Student: Which surface of the target, a TIGR03667 family PPOX class F420-dependent oxidoreductase, does this minibinder cover?

The target sequence is: MTVIISPELGARIDKAYYVWFTTVRSDGMPQPTPVWFIREGETFLIYSQPNAQKIANIAANNKVALSFADSHDAEAFFVIMGEATVDHAPVKANENPIYQQKYAQGIVDIKMTPESMAAMFSSLIRVTPIRVREQ

The starting binder is: SDDDGDLDDDEEKFFQRLFAAMLAYMKKNGYEFDEEDVRKKAKKYVKSMRESGGDDFKDLSDKEIKDLAKKLVTLFLPN

In silico complex, binder last:
């Protein structure tokens, strides 16, 4: 049951600055939010505030989705459905070089430092893909 | 510590401007939110600026505050 992301799909994912991350609330309502992300192997990493609603949602129901739109007319899109885990003592975001390389300017744009960003977004969500839907 | 004491006068003025802009953006765009939760997050953000070494918040225009508020709401406040 190992999902392999093709090199072509991986390149499309790596161009995306953010992703729509859907978690499920305890009342069953899907909750999509935009998040920063990186890939690590076949998984996706999202740093989050530890008290965020998405963290509580994952604790109750670990089924999640990552939704990417490649074009404005939906001729190209893909969705990654998977399971999420939460690590509350991860390798910090400021100590993850792929994360810092991708989001250096974004951190500056919100008037933070790598250290203050990592302190605020101190929990790590890891999404393991189960199914990929692409067009 | 996340609570290093109260905001000083300049920080409080900035916080009020930022918080108002965040609420305005969230209301305009139909976000469901707990106002007290947003207030706490905005305060924590303003305190985090002490560690960035910047005093640039004193010179931000209303447009720059609105742009910052949009980024903060969009990128890391849960709906």
């Amino acid at each position: 049951m190992t999902v392999i992301i093709s090199p072509e799909l991986g390149a499309r994912i790596d161009k995306a600055y953010y992703v729509w991350f859907t978690t499920v609330r305890s009342d069953g309502m899907p909750q999509p939010t935009p998040v920063w992300f990186i890939r690590e192997g076949e998984t996706f990493l999202i740093y989050s505030q530890p008290n965020a609603q998405k963290i509580a949602n994952i604790a109750a129901n670990n089924k999640v989705a990552l939704s990417f739109a490649d074009s404005h007319d939906a001729e190209a899109f893909f969705v990654i459905m998977g399971e999420a885990t939460v690590d509350h003592a991860p390798v910090k975001a400021n100590e993850n070089p792929i994360y810092q390389q991708k989001y250096a300017q974004g951190i500056v744009d919100i008037k933070m430092t790598p250290e203050s960003m990592a302190a605020m977004f101190s929990s790590l969500i890891r999404v393991t893909p189960i199914r990929v839907r692409e067009q | 510590s996340d609570d290093d004491g109260d905001l000083d006068d300049d920080e409080e003025k900035f916080f009020q401007r930022l918080f108002a802009a965040m609420l305005a953006y969230m209301k305009k765009n139909g976000y469901e939110f707990d106002e007290e939760d947003v207030r706490k997050k905005a305060k924590k953000y303003v305190k985090s600026m002490r560690e960035s070494g910047g005093d640039d918040f004193k010179d931000l225009s209303d447009k720059e505050i609105k742009d910052l508020a949009k980024k903060l709401v969009t990128l890391f406040l849960p709906n």

Tutor: It covers a largely hydrophobic patch formed by target I110, M112, M120 and F121, extending to target P34 and W36. All structures and outcomes here are predictions, untested by experiment. I mark target residues as such; the others belong to the binder.

Student: Take Y45->W with K71->L. Y45, in helix 2, hydrogen-bonds to the target I110 backbone and rests against target I110 and M112, while K71 grazes target D109 and I110. Would you expect a stronger or weaker binder?

Tutor: Weaker, by prediction, so the start remains the current lead. The mutant cannot be placed reliably on the target, which leaves its contacts unknown. Losing the tyrosine hydroxyl may matter, but either swap could be responsible.

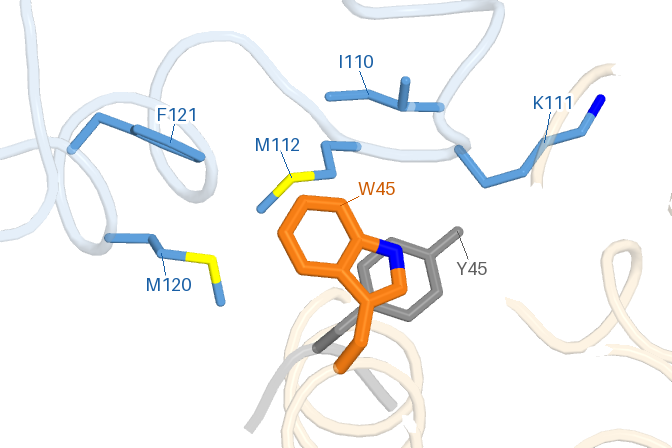
Y45->W is shown near target I110, M112 and M120, with the old side chain gray, the new one orange and target residues blue. Only one of the repeated predictions is pictured each time, with dashes for its possible hydrogen bonds; a bond that most other predictions lack is treated as absent in the text.

Student: K41 lightly touches target Q49, and M49 lies against target K111. I claim K41->Q with M49->V binds better than the current lead. Agree or disagree?

Tutor: Agree, it is predicted to bind better, and both swaps are kept. Q41 and K44 now hydrogen-bond to target Q49, and S52 to target S116, while V49 only grazes target K111. The added polar contacts probably outweigh the lost packing.

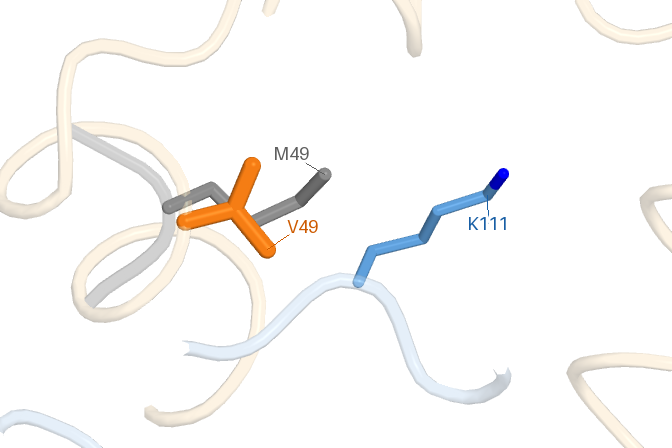
M49->V is shown beside target K111.

Student: How do D56->N, L75->Q and F76->Y change affinity? D56 has no lasting contact, L75 meets target W36, and F76 meets target I110 and F121.

Tutor: They are expected to lower it sharply. No trustworthy bound arrangement emerges, so I can only suggest that the added polar groups suit this hydrophobic patch poorly.

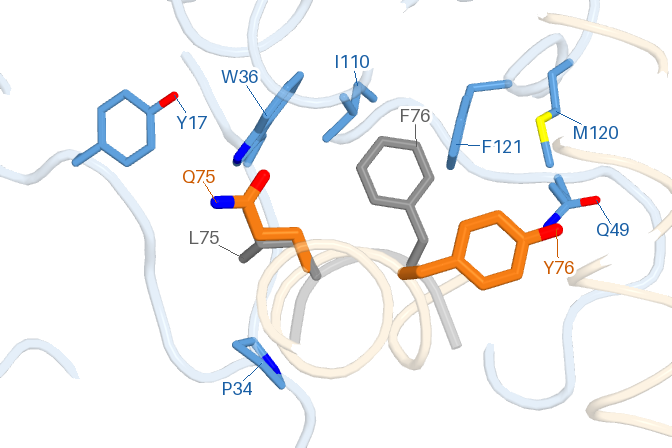
F76->Y and L75->Q are shown near target W36, I110 and F121.

Student: L72, in helix 4, leans on target I110, and P78, in the tail, on target T33 and P34. Does L72->F with P78->N disrupt association?

Tutor: Yes, modelled association suffers. Neither new residue holds a contact, and hydrogen bonds to target Q49, S116 and K54 disappear. A bulkier ring or a looser tail may shift the binder.

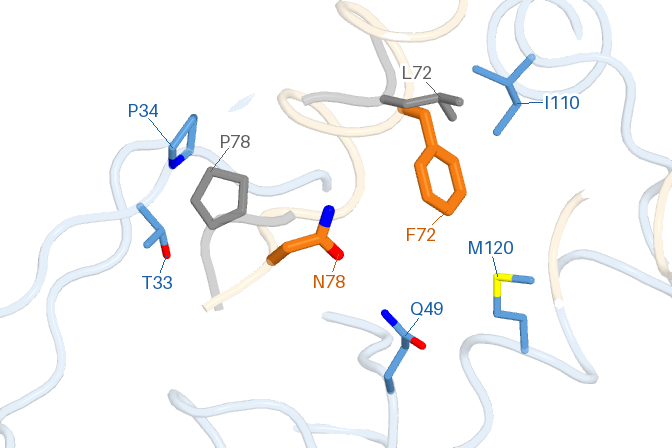
P78->N and L72->F are shown near target T33, P34 and I110.

Student: S52 hydrogen-bonds to target S116, while L75 and F76 still cover target W36, I110 and F121. With S52->D, L75->A and F76->G, is the binder stronger or weaker?

Tutor: Stronger in the prediction, and this becomes the current lead. D52 and A75 keep their partners, and the G76 backbone hydrogen-bonds to target K54. Y31 gains target W20 and P34, and E32 gains target R25, although K44 loses its bond to target Q49 and K71 its packing on target I110. Smaller side chains may let the binder settle differently, but no single swap can take the credit.

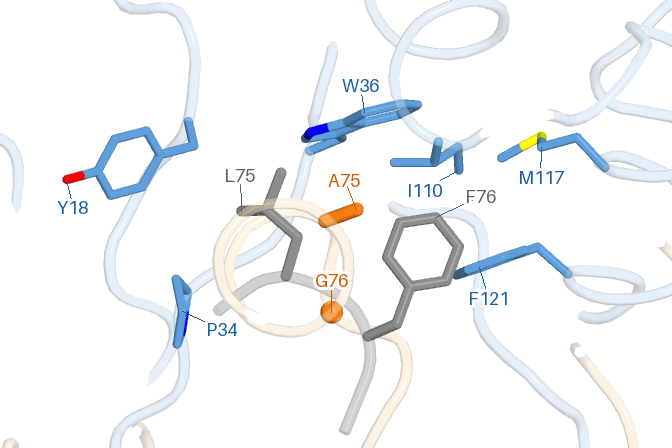
F76->G and L75->A are shown near target W36, I110 and F121.

Student: F57 has no stable contact, and T74 sits on target P34. Suppose I say F57->V with T74->I binds better. Do you agree?

Tutor: Yes, computed binding improves, and both swaps carry forward. V57 reaches target K111 and I74 meets target Y18. The new nonpolar packing plausibly repays the loss of D56's salt bridge to target K111 and an N79 backbone bond to target K54.

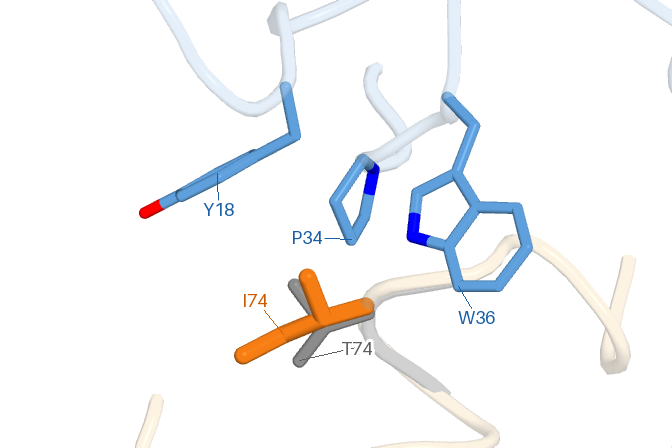
T74->I is shown near target Y18, P34 and W36.

Student: D37 brushes target Q53, and D55 rests on target K111. What do D37->N and D55->P do to affinity?

Tutor: Predicted affinity hardly moves, so the current lead stays. N37 brushes target N51 and Q53, and P55 still meets target K111. Neither negative charge seems essential.

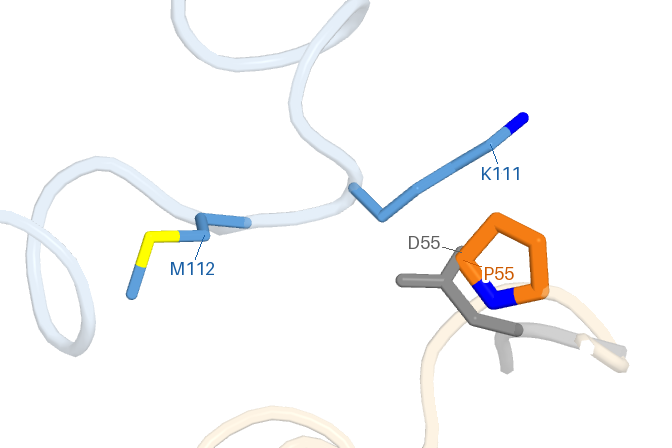
D55->P is shown near target K111 and M112.

Student: Do Q41->E and L77->I disrupt association? Q41 and the L77 backbone hydrogen-bond to target Q49, and the leucine nestles against target Q49, M120 and F121.

Tutor: Yes, severely, in the model. E41 keeps its contacts, but I77 loses target Q49, Y45 loses target M120, and N79 loses its backbone bonds to target Q53 and K54. Isoleucine branches next to the backbone and may distort the tail, though the new charge could also contribute.

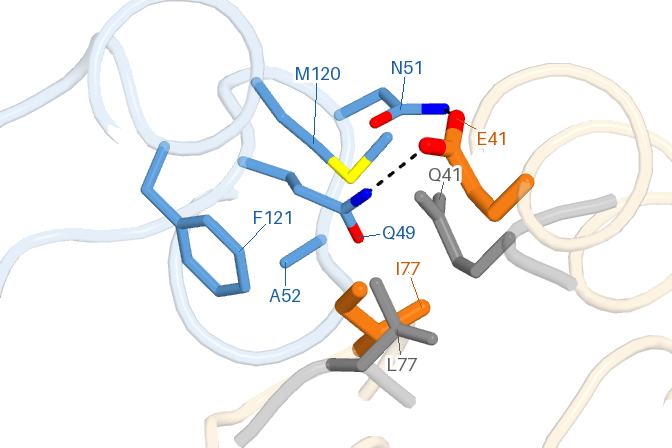
L77->I and Q41->E are shown near target Q49, M120 and F121.

Student: D37 grazes target Q53, and A75 touches target W36. Would D37->A with A75->S make a stronger or weaker binder?

Tutor: Neither; predicted binding is comparable, and the swaps are not kept. A37 has no steady partner, S75 still touches target W36, and K71 gains a salt bridge to target D109. Serine is probably small enough to fit.

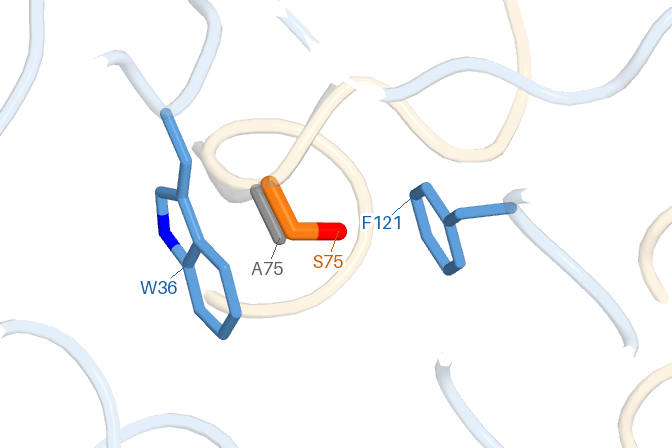
A75->S is shown near target W36 and F121.

Student: Y45 bonds to the target I110 backbone and covers target M112 and M120, while P78 skims target T33 and K54. My claim is that Y45->K with P78->G binds better. Agree?

Tutor: Disagree; it is predicted to bind far worse. K45 bonds to the backbone of target I110 and K111 but lacks the ring's packing. G78 skims target Q49, and G76, L77 and N79 each lose a backbone bond. Both the missing ring and a floppier tail may hurt.

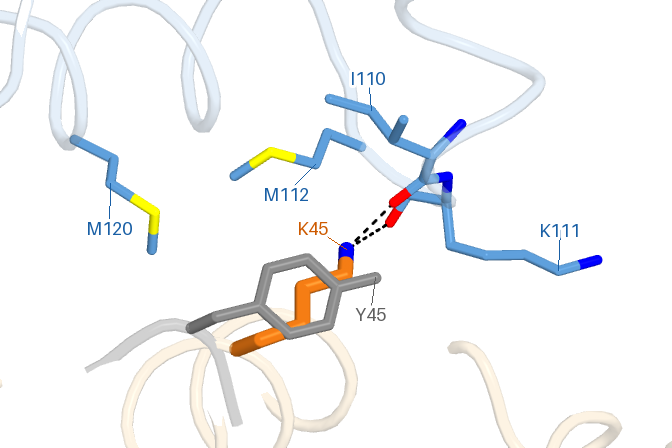
Y45->K is shown near target I110, K111, M112 and M120.

Student: How does affinity respond to D37->T, L68->H and L77->V? D37 grazes target Q53, L68 lies on target I110 and K111, and L77 on target Q49, M120 and F121.

Tutor: Expected affinity falls steeply. T37 makes no steady contact, and H68 keeps leucine's partners. V77 still bonds to target Q49 but no longer packs against it, while Y45 loses target M120 and G76 loses target K54. Branching near the backbone at 77 is again a suspect, as is histidine's polarity.

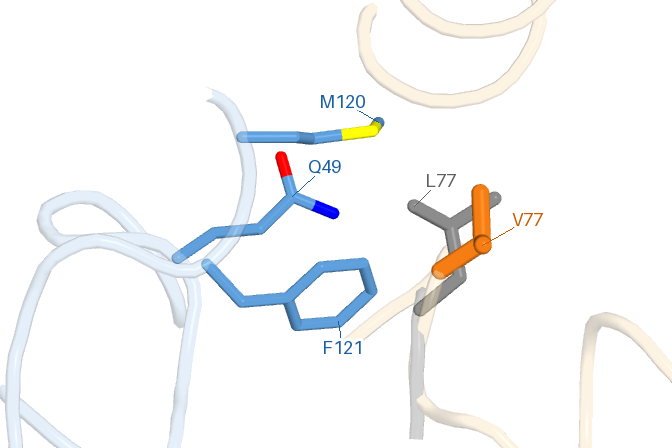
L77->V is shown near target Q49, M120 and F121.

Student: Y31, in a loop, lies against target W20 and P34, and Y45 holds target I110, M112 and M120. Does Y31->I with Y45->S disrupt association?

Tutor: Yes, the predicted disruption is large. I31 keeps both partners, whereas S45 holds none. Serine is probably too short to replace tyrosine, and new contacts elsewhere do not compensate.

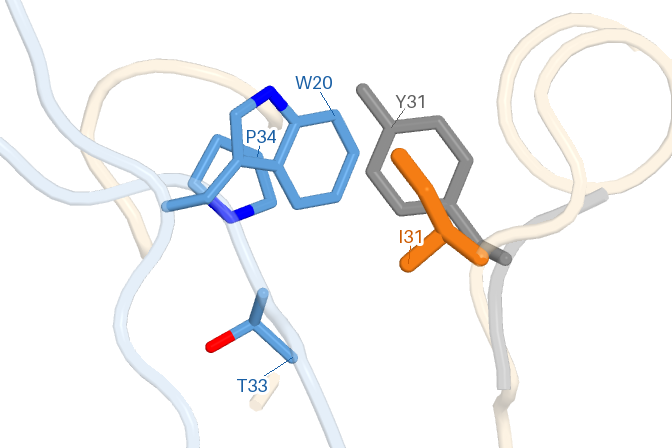
Y31->I is shown near target W20, T33 and P34.

Student: V49 just reaches target K111, and I74 rests on target Y18. Would you call V49->W with I74->Y stronger or weaker?

Tutor: Weaker, as modelled. Yet W49 presses against target K111, and Y74 touches target Y18 and P34. The contacts do not explain this loss.

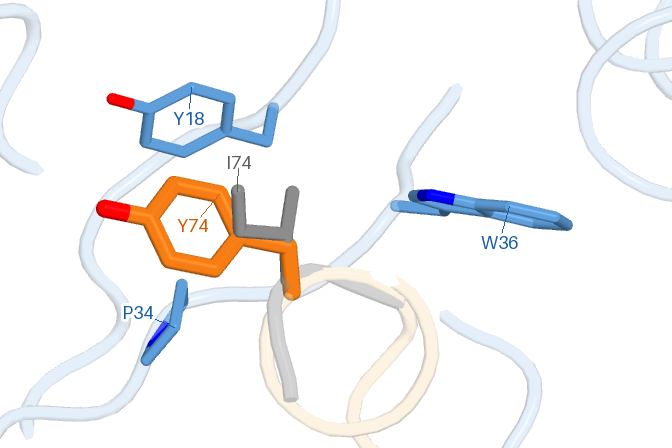
I74->Y is shown near target Y18, P34 and W36.

Student: Y31 covers target W20 and P34, and A75 meets target W36. I propose that Y31->E with A75->L binds better. Agree or disagree?

Tutor: Disagree; computed binding is worse. L75 adds target F121, but E31 only skims tyrosine's partners, Q41 loses packing on target Q49, and Y45 loses target M120. Glutamate likely suits that nonpolar surface poorly, and leucine may nudge helix 2 away.

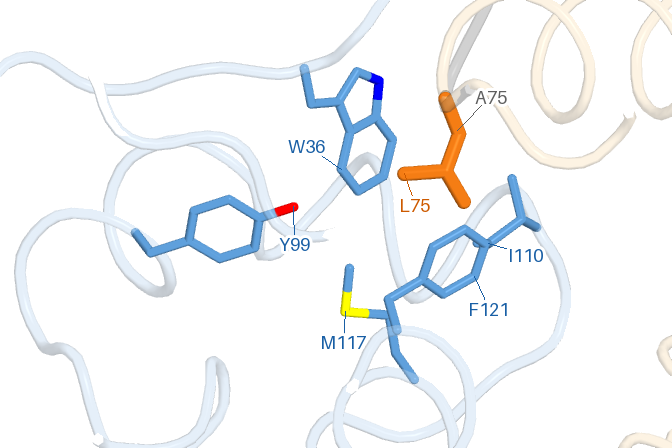
A75->L is shown near target W36, I110 and F121.

Student: How would Y31->R with G76->A change affinity? Y31 sits on target W20 and P34, and the G76 backbone bonds to target K54.

Tutor: It is predicted to drop a long way. R31 keeps both partners and adds target T33. A76 touches target V35 but loses the bond to target K54, and Y45 loses target M120. This arrangement of the tail may need glycine's backbone freedom, though arginine could share the blame.

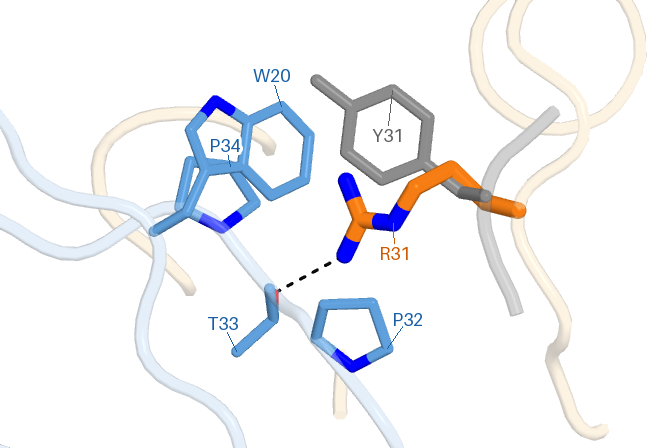
Y31->R is shown near target W20, T33 and P34.

Student: E32 forms a salt bridge with target R25, and L68 contacts target I110 and K111. Do E32->S and L68->F disturb association?

Tutor: Yes, greatly, according to the prediction. S32 only brushes target R25 and Q31, and F68 keeps target K111 but loses target I110. Losing the charge pair, the leucine's fit, or both could explain it.

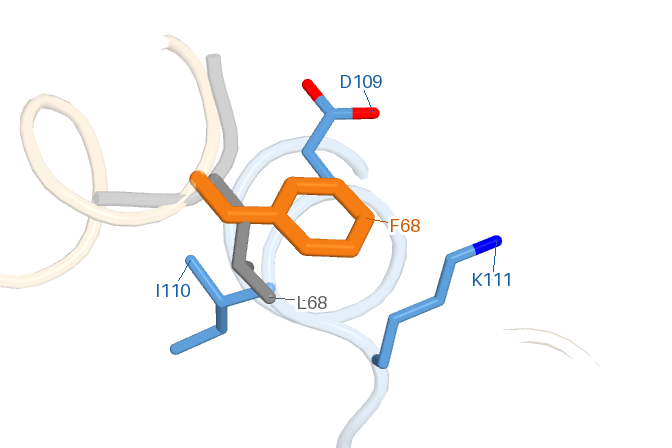
L68->F is shown near target D109, I110 and K111.

Student: S48, in helix 2, grazes target M112 and S116, and G54, in a loop, has no steady contact. Would S48->V with G54->N be stronger or weaker?

Tutor: Stronger, by prediction, and both swaps are kept. V48 settles against target M112, while N54 lightly touches target K111. Valine plausibly suits methionine's nonpolar side chain, although its effect is not isolated.

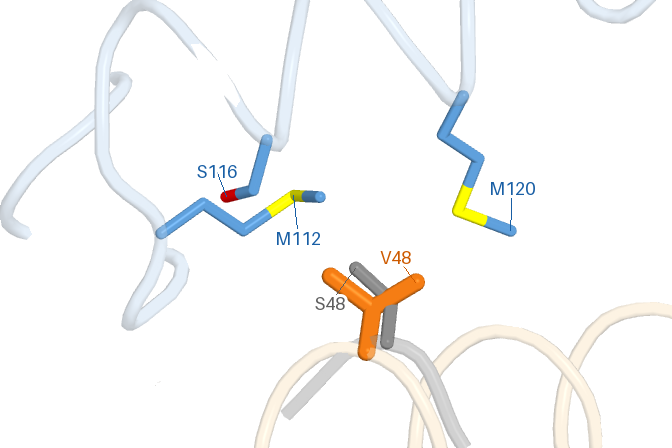
S48->V is shown near target M112, S116 and M120.

Student: Which design is best overall?

Tutor: That last mutant, which has a confidently modelled interface and is predicted to bind far better than the start. It carries K41->Q, S48->V, M49->V, S52->D, G54->N, F57->V, T74->I, L75->A and F76->G.

Its sequence is: SDDDGDLDDDEEKFFQRLFAAMLAYMKKNGYEFDEEDVRKQAKKYVKVVREDGNDDVKDLSDKEIKDLAKKLVIAGLPN

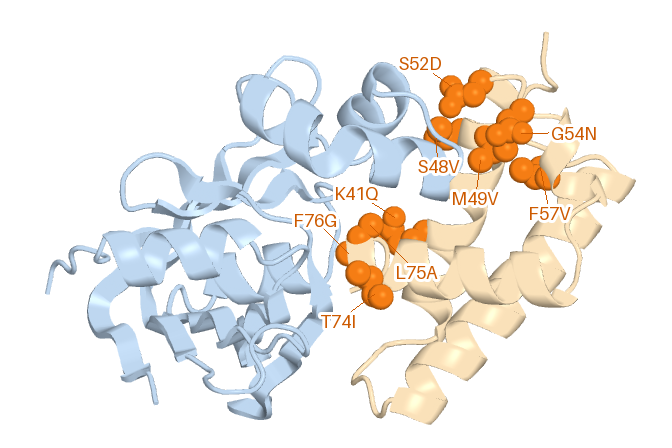
The final complex is shown with the target pale blue, the binder pale orange and side chains that differ from the start as orange spheres.

Student: So what does this target want from a binder?

Tutor: The predictions favor a hydrophobic centre. Y45 bonds to the target I110 backbone and covers target M112 and M120, with V48 alongside. L68 and L72 meet target I110, and L77 meets target M120 and F121. Further out, they favor Y31 on target W20 and P34, I74 on target Y18, and polar partners: E32 for target R25, Q41 for target Q49, and D52 for target S116.

They also favor a small residue at 75, glycine at 76 and proline at 78, with the tail's backbone bonding to target Q49, Q53 and K54. They disfavor replacing Y45, branching near the backbone at 77, charge at 31, and aromatic rings at 68, 72 or 74. Because the swaps come in groups, each of these preferences remains an inference.